The target is an acyl dehydratase from Gordonia.

Target sequence: MEKLYGDVVRSGDVHRLGEYAVTAESIIDFAKQWDPQWFHVDEAAADDGPFGGLIASGIQTLAIFQRLAVPAVFDRLHVLCGKEIEGVRFLRPVRPGTVVTGTMTTTTVRPETDKRRVLVAYDVELIDQYDEAVLVAVMSVYVRLP

Starting minibinder sequence: MEERIREFEKLIDPDRSQTPKQIDRVMRVLQFGPEAQAGADSSELEAFLAANAKKEKYTKEEVLALAREFLALQ

Folding the sequences together gives this model.
């Protein structure tokens, strides 16, 4: 697979992500390792809790973004490294049965020619299968120049 | 068929209706599994929905009926 250099990246490009179907098992498995709050691990207790059922950790939702972003965007580019994930907002609970998808919209394309790289930033929007936003953020990476 | 429909059913909220576009999104999971890539070839699904999903809104039972119909064509 031939990767693209940063000089072909254009502000305003919209990249559609794939789909990720979230299960209760995946929520519990993630949370036991990374965010073991009771409403992320104990389904029965969560049913009586403030969210009315099990919900995914917000960190898991961000991880799902990255998992979808790699084949959709990052594997197609000569990515040097990530720079920042900024302004992460958790807008709606992600529950068992949620299907996560979304878009990445290229906003900043800033060449740093002396370093042979381009700073590329994306507006990230994740939505559920009912078009309701679950997460927004800004993701930036450095991409190599030829 | 019935096992795949049972798993698919978990993606559909009985209290919400869905548009054809939203049905396409969940049925891509049915077709490709829980992790469907953006580039996956869904032309057969798109053609099916264009022919069979002409209403603006569908109930859960109607979406399940479409899913069964699609799987029967496979």

Nothing here was measured in an experiment; all structures and binding effects are computational predictions.

Binder Leu11 lies against target Gly97 and Val99, Gln22 and Arg25 bond to target Asp131, and Val26 touches target Gln129. Rank a mutant carrying Leu11→Arg, Gln22→Glu, Arg25→Gly and Val26→Ala against the starting design: which binds the target more strongly?

Prediction: The starting design, by a wide margin. It remains the parent sequence, the best design so far and the one on which the next mutant is built. The mutant cannot be placed reliably on the target, so its contacts are unknown. Putting a charge on a nonpolar patch and removing a salt bridge could both hurt, but the four changes cannot be separated.

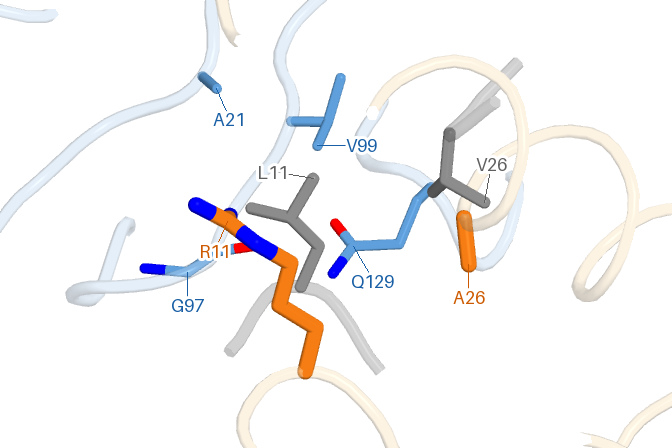
Leu11→Arg and Val26→Ala, with old side chains in gray, new ones in orange, and target Ala21, Gly97, Val99 and Gln129 in blue. Here and below, any dashes link polar atoms that lie close in one sampled model; some don't hold up in repeat predictions, and the text doesn't count them.

Binder Arg16 rests on target Tyr130 and forms a salt bridge with Glu132, while binder Arg28 pairs with target Glu19. Does the mutant with Arg16→Glu and Arg28→Val retain less affinity than the parent sequence?

Prediction: Yes, it is expected to retain far less. No dependable binding arrangement emerges. The likely cause is that two acidic target residues lose their positive partners, with Glu16 perhaps adding repulsion.

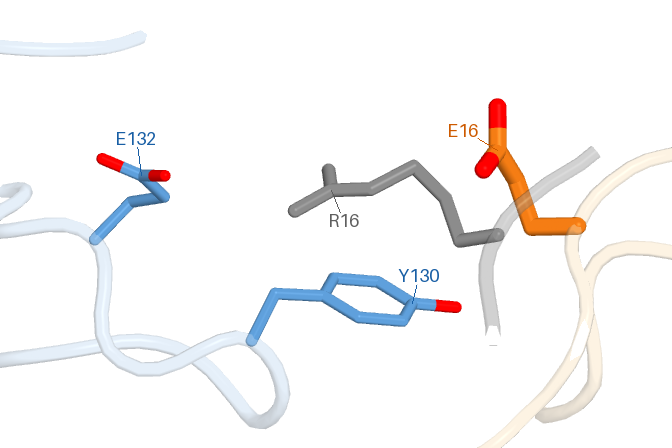
Arg16→Glu beside target Tyr130 and Glu132.

In a binder loop, Glu35 lies against target Tyr20 and Arg67 and forms a salt bridge with the latter. Compare the Glu35→Ile mutant with the parent sequence: which binds more tightly?

Prediction: The mutant, so Glu35→Ile is carried forward. Isoleucine touches the same two residues without the salt bridge. Binder Ala38 gains contact with target Ala72, while binder Arg25 loses some packing. A branched hydrocarbon probably suits the tyrosine ring and the arginine's carbon chain well enough to outweigh the lost charge pair.

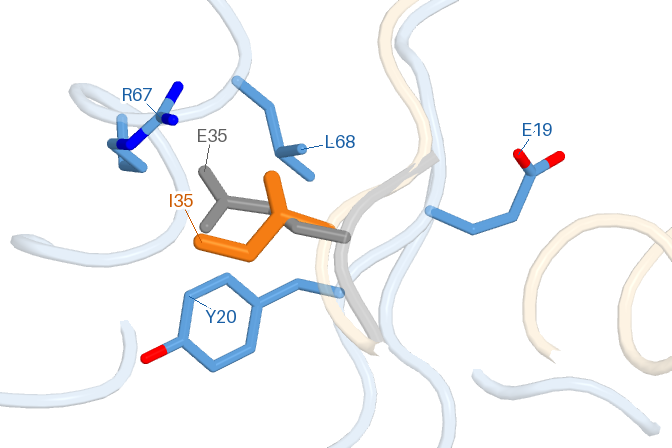
Glu35→Ile among target Glu19, Tyr20, Arg67 and Leu68.

Binder Ala53 sits in a loop with no lasting target contact. Rank Ala53→Val against the parent sequence: which binds more strongly?

Prediction: Neither; they look equivalent, and Ala53 stays. Valine does not engage the target either, which probably explains the tie, although a few contacts shift elsewhere.

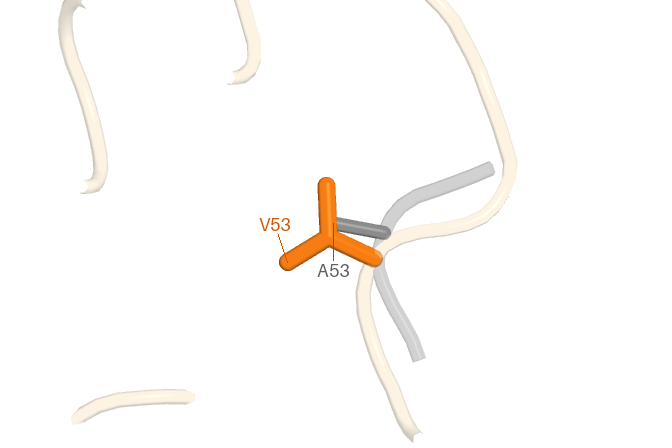
Ala53→Val, with no target residue near enough to draw.

Gln22, on the binder's second helix, makes a hydrogen bond to target Asp131. Does the Gln22→Glu mutant retain less affinity than the parent sequence?

Prediction: Yes, its computed affinity is much lower. Glu22 touches target Tyr130 but makes no bond to Asp131, and the salt bridge from binder Arg16 to target Glu132 disappears. Glutamate has nearly glutamine's shape, so the likely problem is replacing a hydrogen bond donor with a negative charge beside an acidic loop.

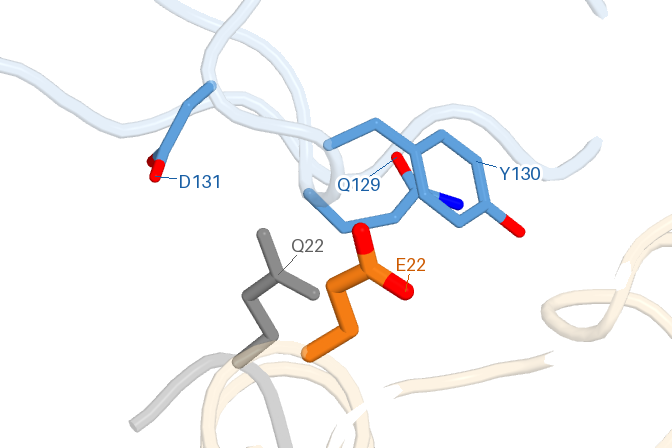
Gln22→Glu beside target Gln129, Tyr130 and Asp131.

Binder Gln18 touches target Tyr130. Binder Pro34 and Ala36 make backbone hydrogen bonds to target Ala21 and Glu19, and binder Ala38 nestles against target Leu17 and Ala72. Compare a mutant carrying Gln18→Tyr, Pro34→Ala, Ala36→Gly and Ala38→Asp with the parent sequence: which binds more tightly?

Prediction: The parent sequence does, by far. The mutant's position on the target is uncertain. Losing proline and adding glycine may loosen the loop that pairs with the target's strand, and aspartate may suit a nonpolar site poorly, but no single change can be blamed.

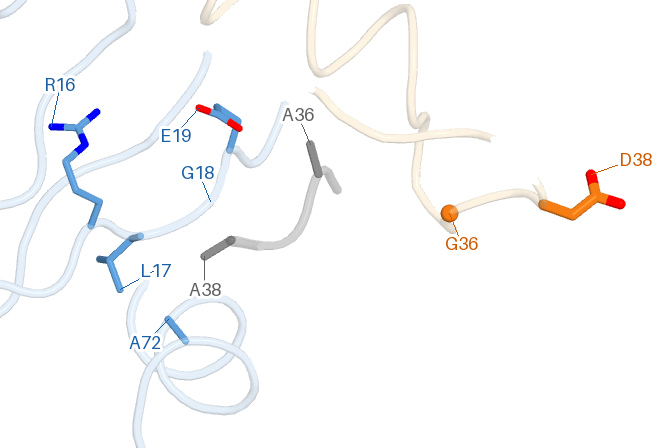
Ala38→Asp and Ala36→Gly, laid onto the earlier design's pose, with target Arg16, Leu17, Gly18, Glu19 and Ala72.

Binder Asp13, in a loop, holds target Tyr130 through packing and a backbone hydrogen bond, while binder Ala38 meets target Leu17 and Ala72. Rank Asp13→Phe with Ala38→Val against the parent sequence: which binds more strongly?

Prediction: The parent sequence is modelled as much stronger. Phe13 has no lasting hold on the target, whereas Val38 keeps both of alanine's partners. The lost Tyr130 contact is a plausible cause, though crowding by valine may contribute.

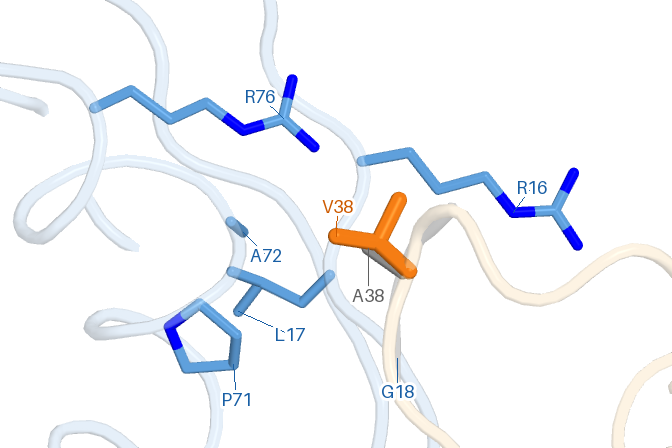
Ala38→Val near target Leu17, Gly18, Pro71 and Ala72.

The backbone of binder Ala36 is hydrogen bonded to that of target Glu19. Does the Ala36→Pro mutant retain less affinity than the parent sequence?

Prediction: Yes, a large loss is expected. Proline touches Glu19, but the bond is gone, and neighbouring binder Ile35 and Gln37 lose their packing against target Arg67 and Pro71. Proline has no backbone NH to donate and restricts the chain's shape, so it probably spoils the loop's fit along the target's strand.

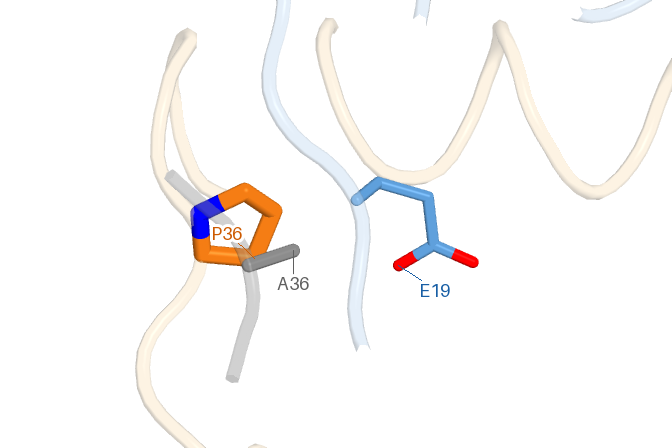
Ala36→Pro beside target Glu19.

Binder Leu11 covers target Gly97 and Val99. In the following loop, Asp13 and Arg16 contact target Tyr130, Ser17 grazes it, and Arg16 also pairs with target Glu132. Compare a mutant carrying Leu11→Arg, Asp13→Glu, Arg16→Asn and Ser17→Asp with the parent sequence: which binds more tightly?

Prediction: The parent sequence, by a large margin. The modelled complex is too uncertain to show new contacts. Losing both leucine's nonpolar packing and the Glu132 salt bridge could explain the drop, though neither is tested alone.

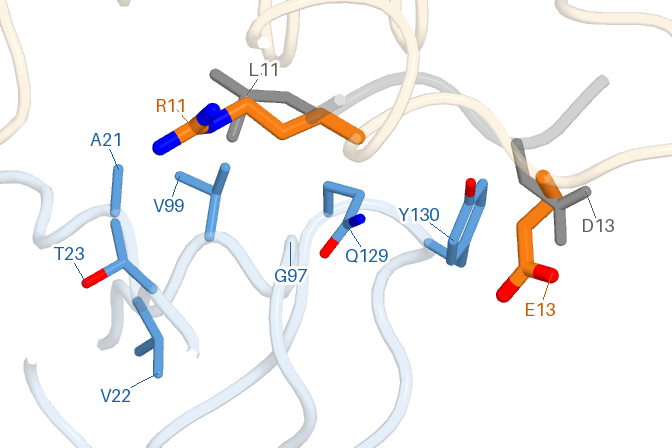
Leu11→Arg and Asp13→Glu near target Ala21, Gly97, Val99, Gln129 and Tyr130.

Binder Arg25 bonds to target Asp131 and the Gln129 backbone, and binder Arg28 pairs with target Glu19. Binder Pro34 bonds to the backbone of target Ala21, and binder Ile35 touches target Tyr20 and Arg67. Rank the combination of Arg25→Ala, Arg28→Lys, Pro34→Lys and Ile35→Val against the parent sequence: which binds more strongly?

Prediction: The parent sequence appears far stronger. Lys28 keeps the salt bridge and Lys34 the backbone bond, but Ala25 loses both of arginine's bonds and Val35 no longer reaches Arg67. Target Asp131 also loses its bond to binder Gln22 and pairs with binder Lys21. The disrupted network around Asp131 may matter most, although the changes are not isolated.

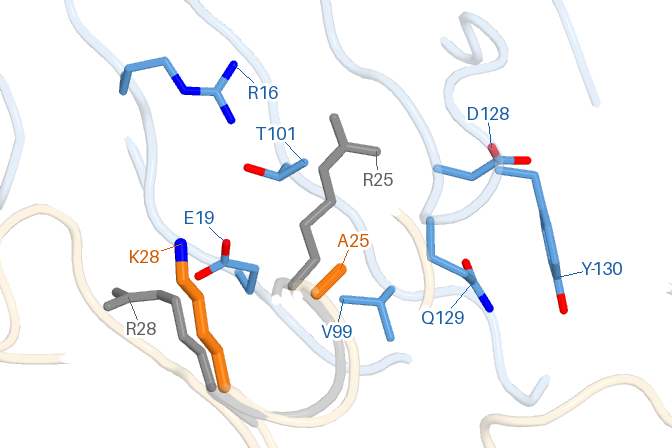
Arg25→Ala and Arg28→Lys near target Glu19, Val99, Thr101 and Gln129.

Neither Ala40, in a binder loop, nor Ala67, on its fourth helix, makes lasting contact with the target. Does the mutant with Ala40→Asp and Ala67→Gly retain less affinity than the parent sequence?

Prediction: No, it is predicted to hold more, and both changes are carried forward. Neither new residue engages the target. Binder Arg25 regains packing against target Gln129, while binder Asp24 comes close to the similarly charged target Glu19. These contacts do not explain the gain.

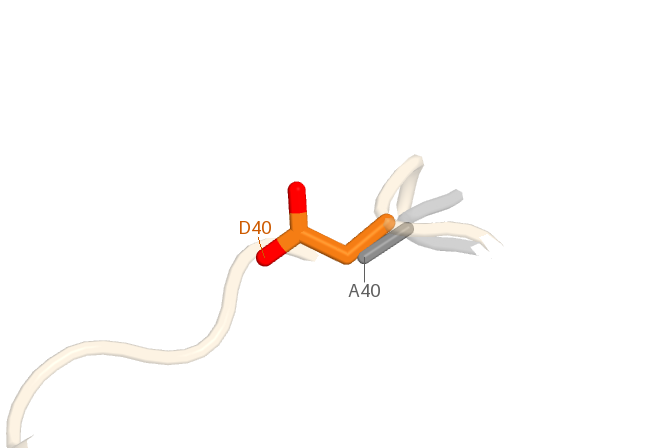
Ala40→Asp, with no target residue close enough to show.

Binder Arg16 contacts target Tyr130 and Glu132, and Val29, on the binder's second helix, sits against target Ala21 and Val99. Compare the mutant carrying Arg16→His and Val29→Tyr with the parent sequence: which binds more tightly?

Prediction: The parent sequence does, and the gap is large. The mutant has no trustworthy placement. Histidine is shorter than arginine and mostly neutral, so it probably forfeits the salt bridge, while tyrosine may be too bulky for valine's site.

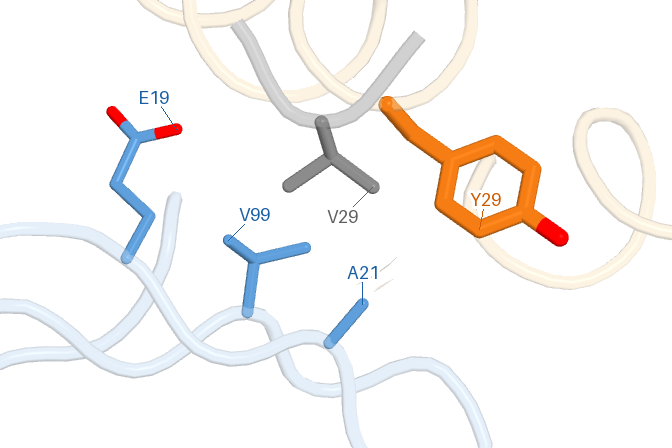
Val29→Tyr beside target Glu19, Ala21 and Val99.

Binder Val29 and Ala38 each meet a small nonpolar patch on the target, Ala21 with Val99 and Leu17 with Ala72 respectively. Rank Val29→Ala with Ala38→Ser against the parent sequence: which binds more strongly?

Prediction: The parent sequence is expected to bind much more strongly. Ala29 only brushes Ala21 and misses Val99, and Ser38 makes just glancing contacts. A smaller side chain at one site and a more polar one at the other probably weaken packing at both.

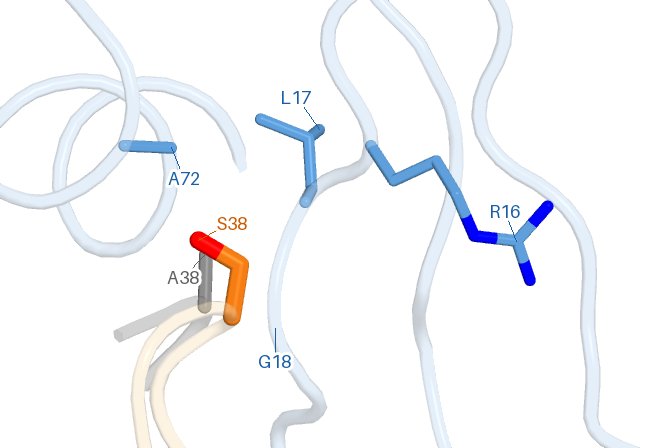
Ala38→Ser among target Arg16, Leu17, Gly18 and Ala72.

Binder Ser17, in a loop, only grazes target Tyr130. Does the Ser17→Thr mutant retain less affinity than the parent sequence?

Prediction: No, its computed affinity is about the same, and the parent sequence stands. Threonine's contact is equally faint, so its extra methyl group seems to add little. Binder Gln18 gains a hydrogen bond to target Tyr130 while binder Gln22 loses its bond to target Asp131, shifts that may offset each other.

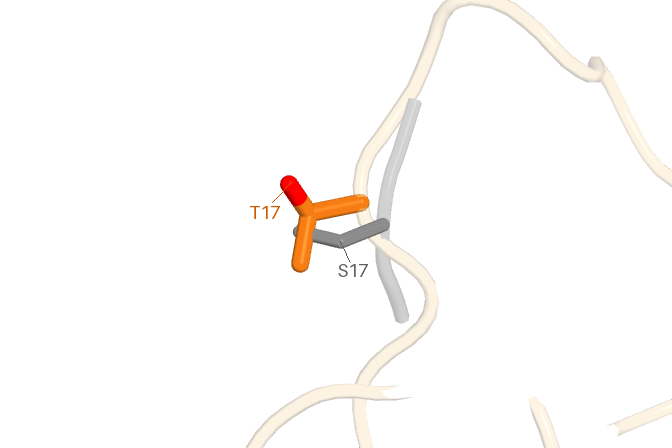
Ser17→Thr, with no target residue within drawing range.

In the parent sequence, binder Gln22 leans on target Tyr130 and bonds to Asp131. Compare the Gln22→Lys mutant with it: which binds more tightly?

Prediction: The parent sequence, by far. Lysine touches target Gln129 and Tyr130 and makes a hydrogen bond to the latter, yet forms no salt bridge with Asp131. Since both charges fare poorly here, the site probably favors the size and bonding geometry of a neutral amide.

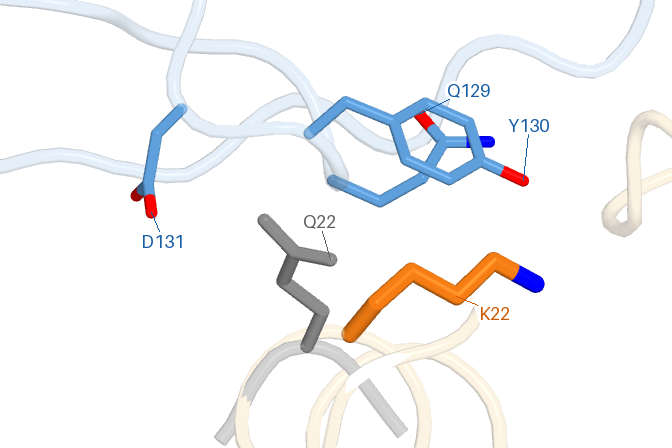
Gln22→Lys beside target Gln129, Tyr130 and Asp131.

Binder Gln18 rests on target Tyr130 and Ser17 brushes it, while Glu7 in the binder's first helix and Lys57 in a loop have no lasting target contact. Rank the combination of Glu7→Ala, Ser17→Thr, Gln18→Met and Lys57→Glu against the parent sequence: which binds more strongly?

Prediction: The mutant appears stronger, and all four changes are carried forward. Met18 lies against both target Gln129 and Tyr130, Thr17 stays marginal, and Ala7 and Glu57 remain out of contact. Methionine's flexible, nonpolar chain is a plausible source of the gain, as Ser17→Thr alone makes little difference, but the other changes may contribute.

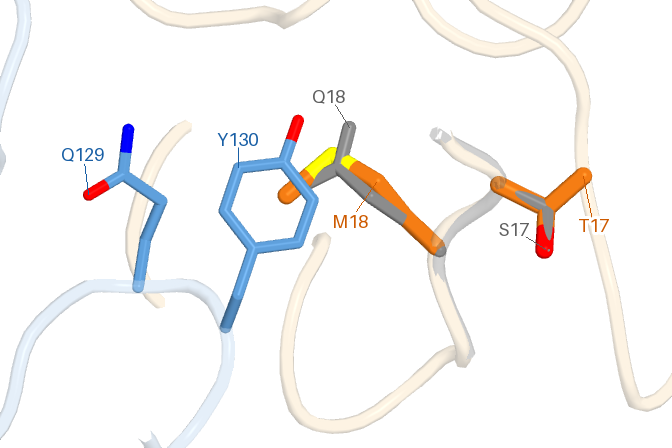
Gln18→Met and Ser17→Thr near target Gln129 and Tyr130.

Binder Gln22 still touches target Tyr130 and bonds to Asp131. Does the Gln22→Tyr mutant retain less affinity than the new parent sequence?

Prediction: Yes, it is modelled to retain far less. Tyrosine lies against target Gln129 and Tyr130 without bonding to Asp131, and binder Leu11 and Asp13 lose their backbone hydrogen bonds to that target loop. New bonds from binder Lys21 and Arg25 do not make up for this. The ring probably disturbs a close fit that glutamine satisfies better than any replacement tried.

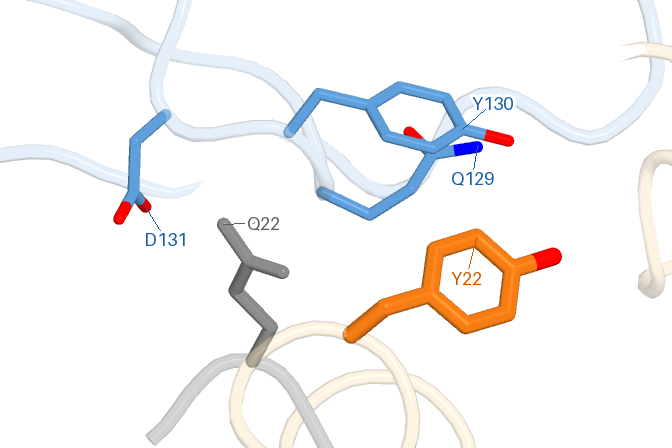
Gln22→Tyr beside target Gln129, Tyr130 and Asp131.

On the binder's second helix, Lys21 sits near the positive charge of target Arg16, and Val29 contacts target Ala21 and Val99. Compare the mutant carrying Lys21→Asp and Val29→Gln with the parent sequence: which binds more tightly?

Prediction: The parent sequence does, by a wide margin. Asp21 removes the meeting of like charges but gains no lasting contact, and Gln29 keeps target Ala21 while losing Val99. All three replacements of Val29 accompany large predicted losses, suggesting a need for a compact nonpolar side chain, though each comes with a second change.

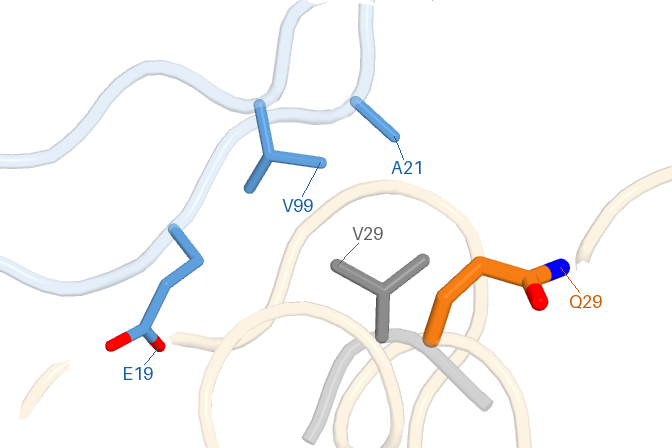
Val29→Gln beside target Glu19, Ala21 and Val99.

The best design overall carries Glu7→Ala, Ser17→Thr, Gln18→Met, Glu35→Ile, Ala40→Asp, Lys57→Glu and Ala67→Gly. It is predicted to bind far better than the starting design, and its interface is modelled with confidence.

Final sequence: MEERIRAFEKLIDPDRTMTPKQIDRVMRVLQFGPIAQAGDDSSELEAFLAANAKKEEYTKEEVLALGREFLALQ

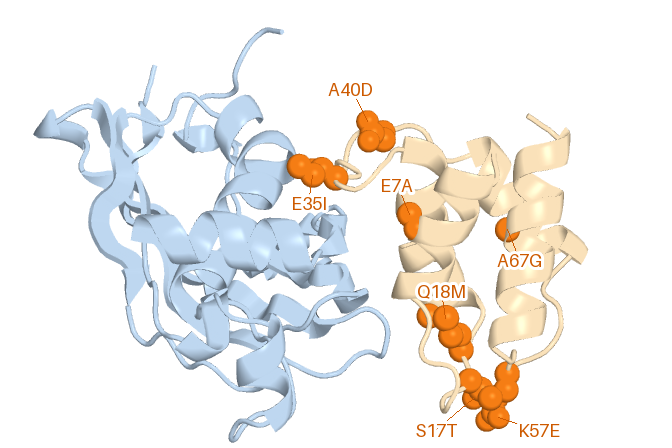
The whole final complex, with the target in pale blue, the binder in pale orange, and side chains that differ from the start as orange spheres.

The predictions favor a binder that surrounds the target loop from Gln129 to Glu132. Binder Asp13 and Met18 lie against target Tyr130, and binder position 22 prefers glutamine over an acid, a base or an aromatic ring, each tested alone. Arginines at binder positions 16, 25 and 28 meet target Glu132, Asp131 and Glu19. Mutants that replace them fare poorly, though always with other changes present.

The predictions also favor nonpolar side chains matched in size to their sites: binder Leu11 and Val29 around target Val99, binder Ile35 against target Tyr20 and Arg67, and a small binder Ala38 beside target Ala72. Of these, only the benefit of Ile35 is shown by a single change. Binder positions 34 and 36 contribute through backbone bonds to target Ala21 and Glu19.

The changes to avoid, on these predictions, are proline at binder position 36, replacement of Gln22, removal of the positive partners for the target's acids, and charged, polar or bulky substitutions at the small nonpolar sites.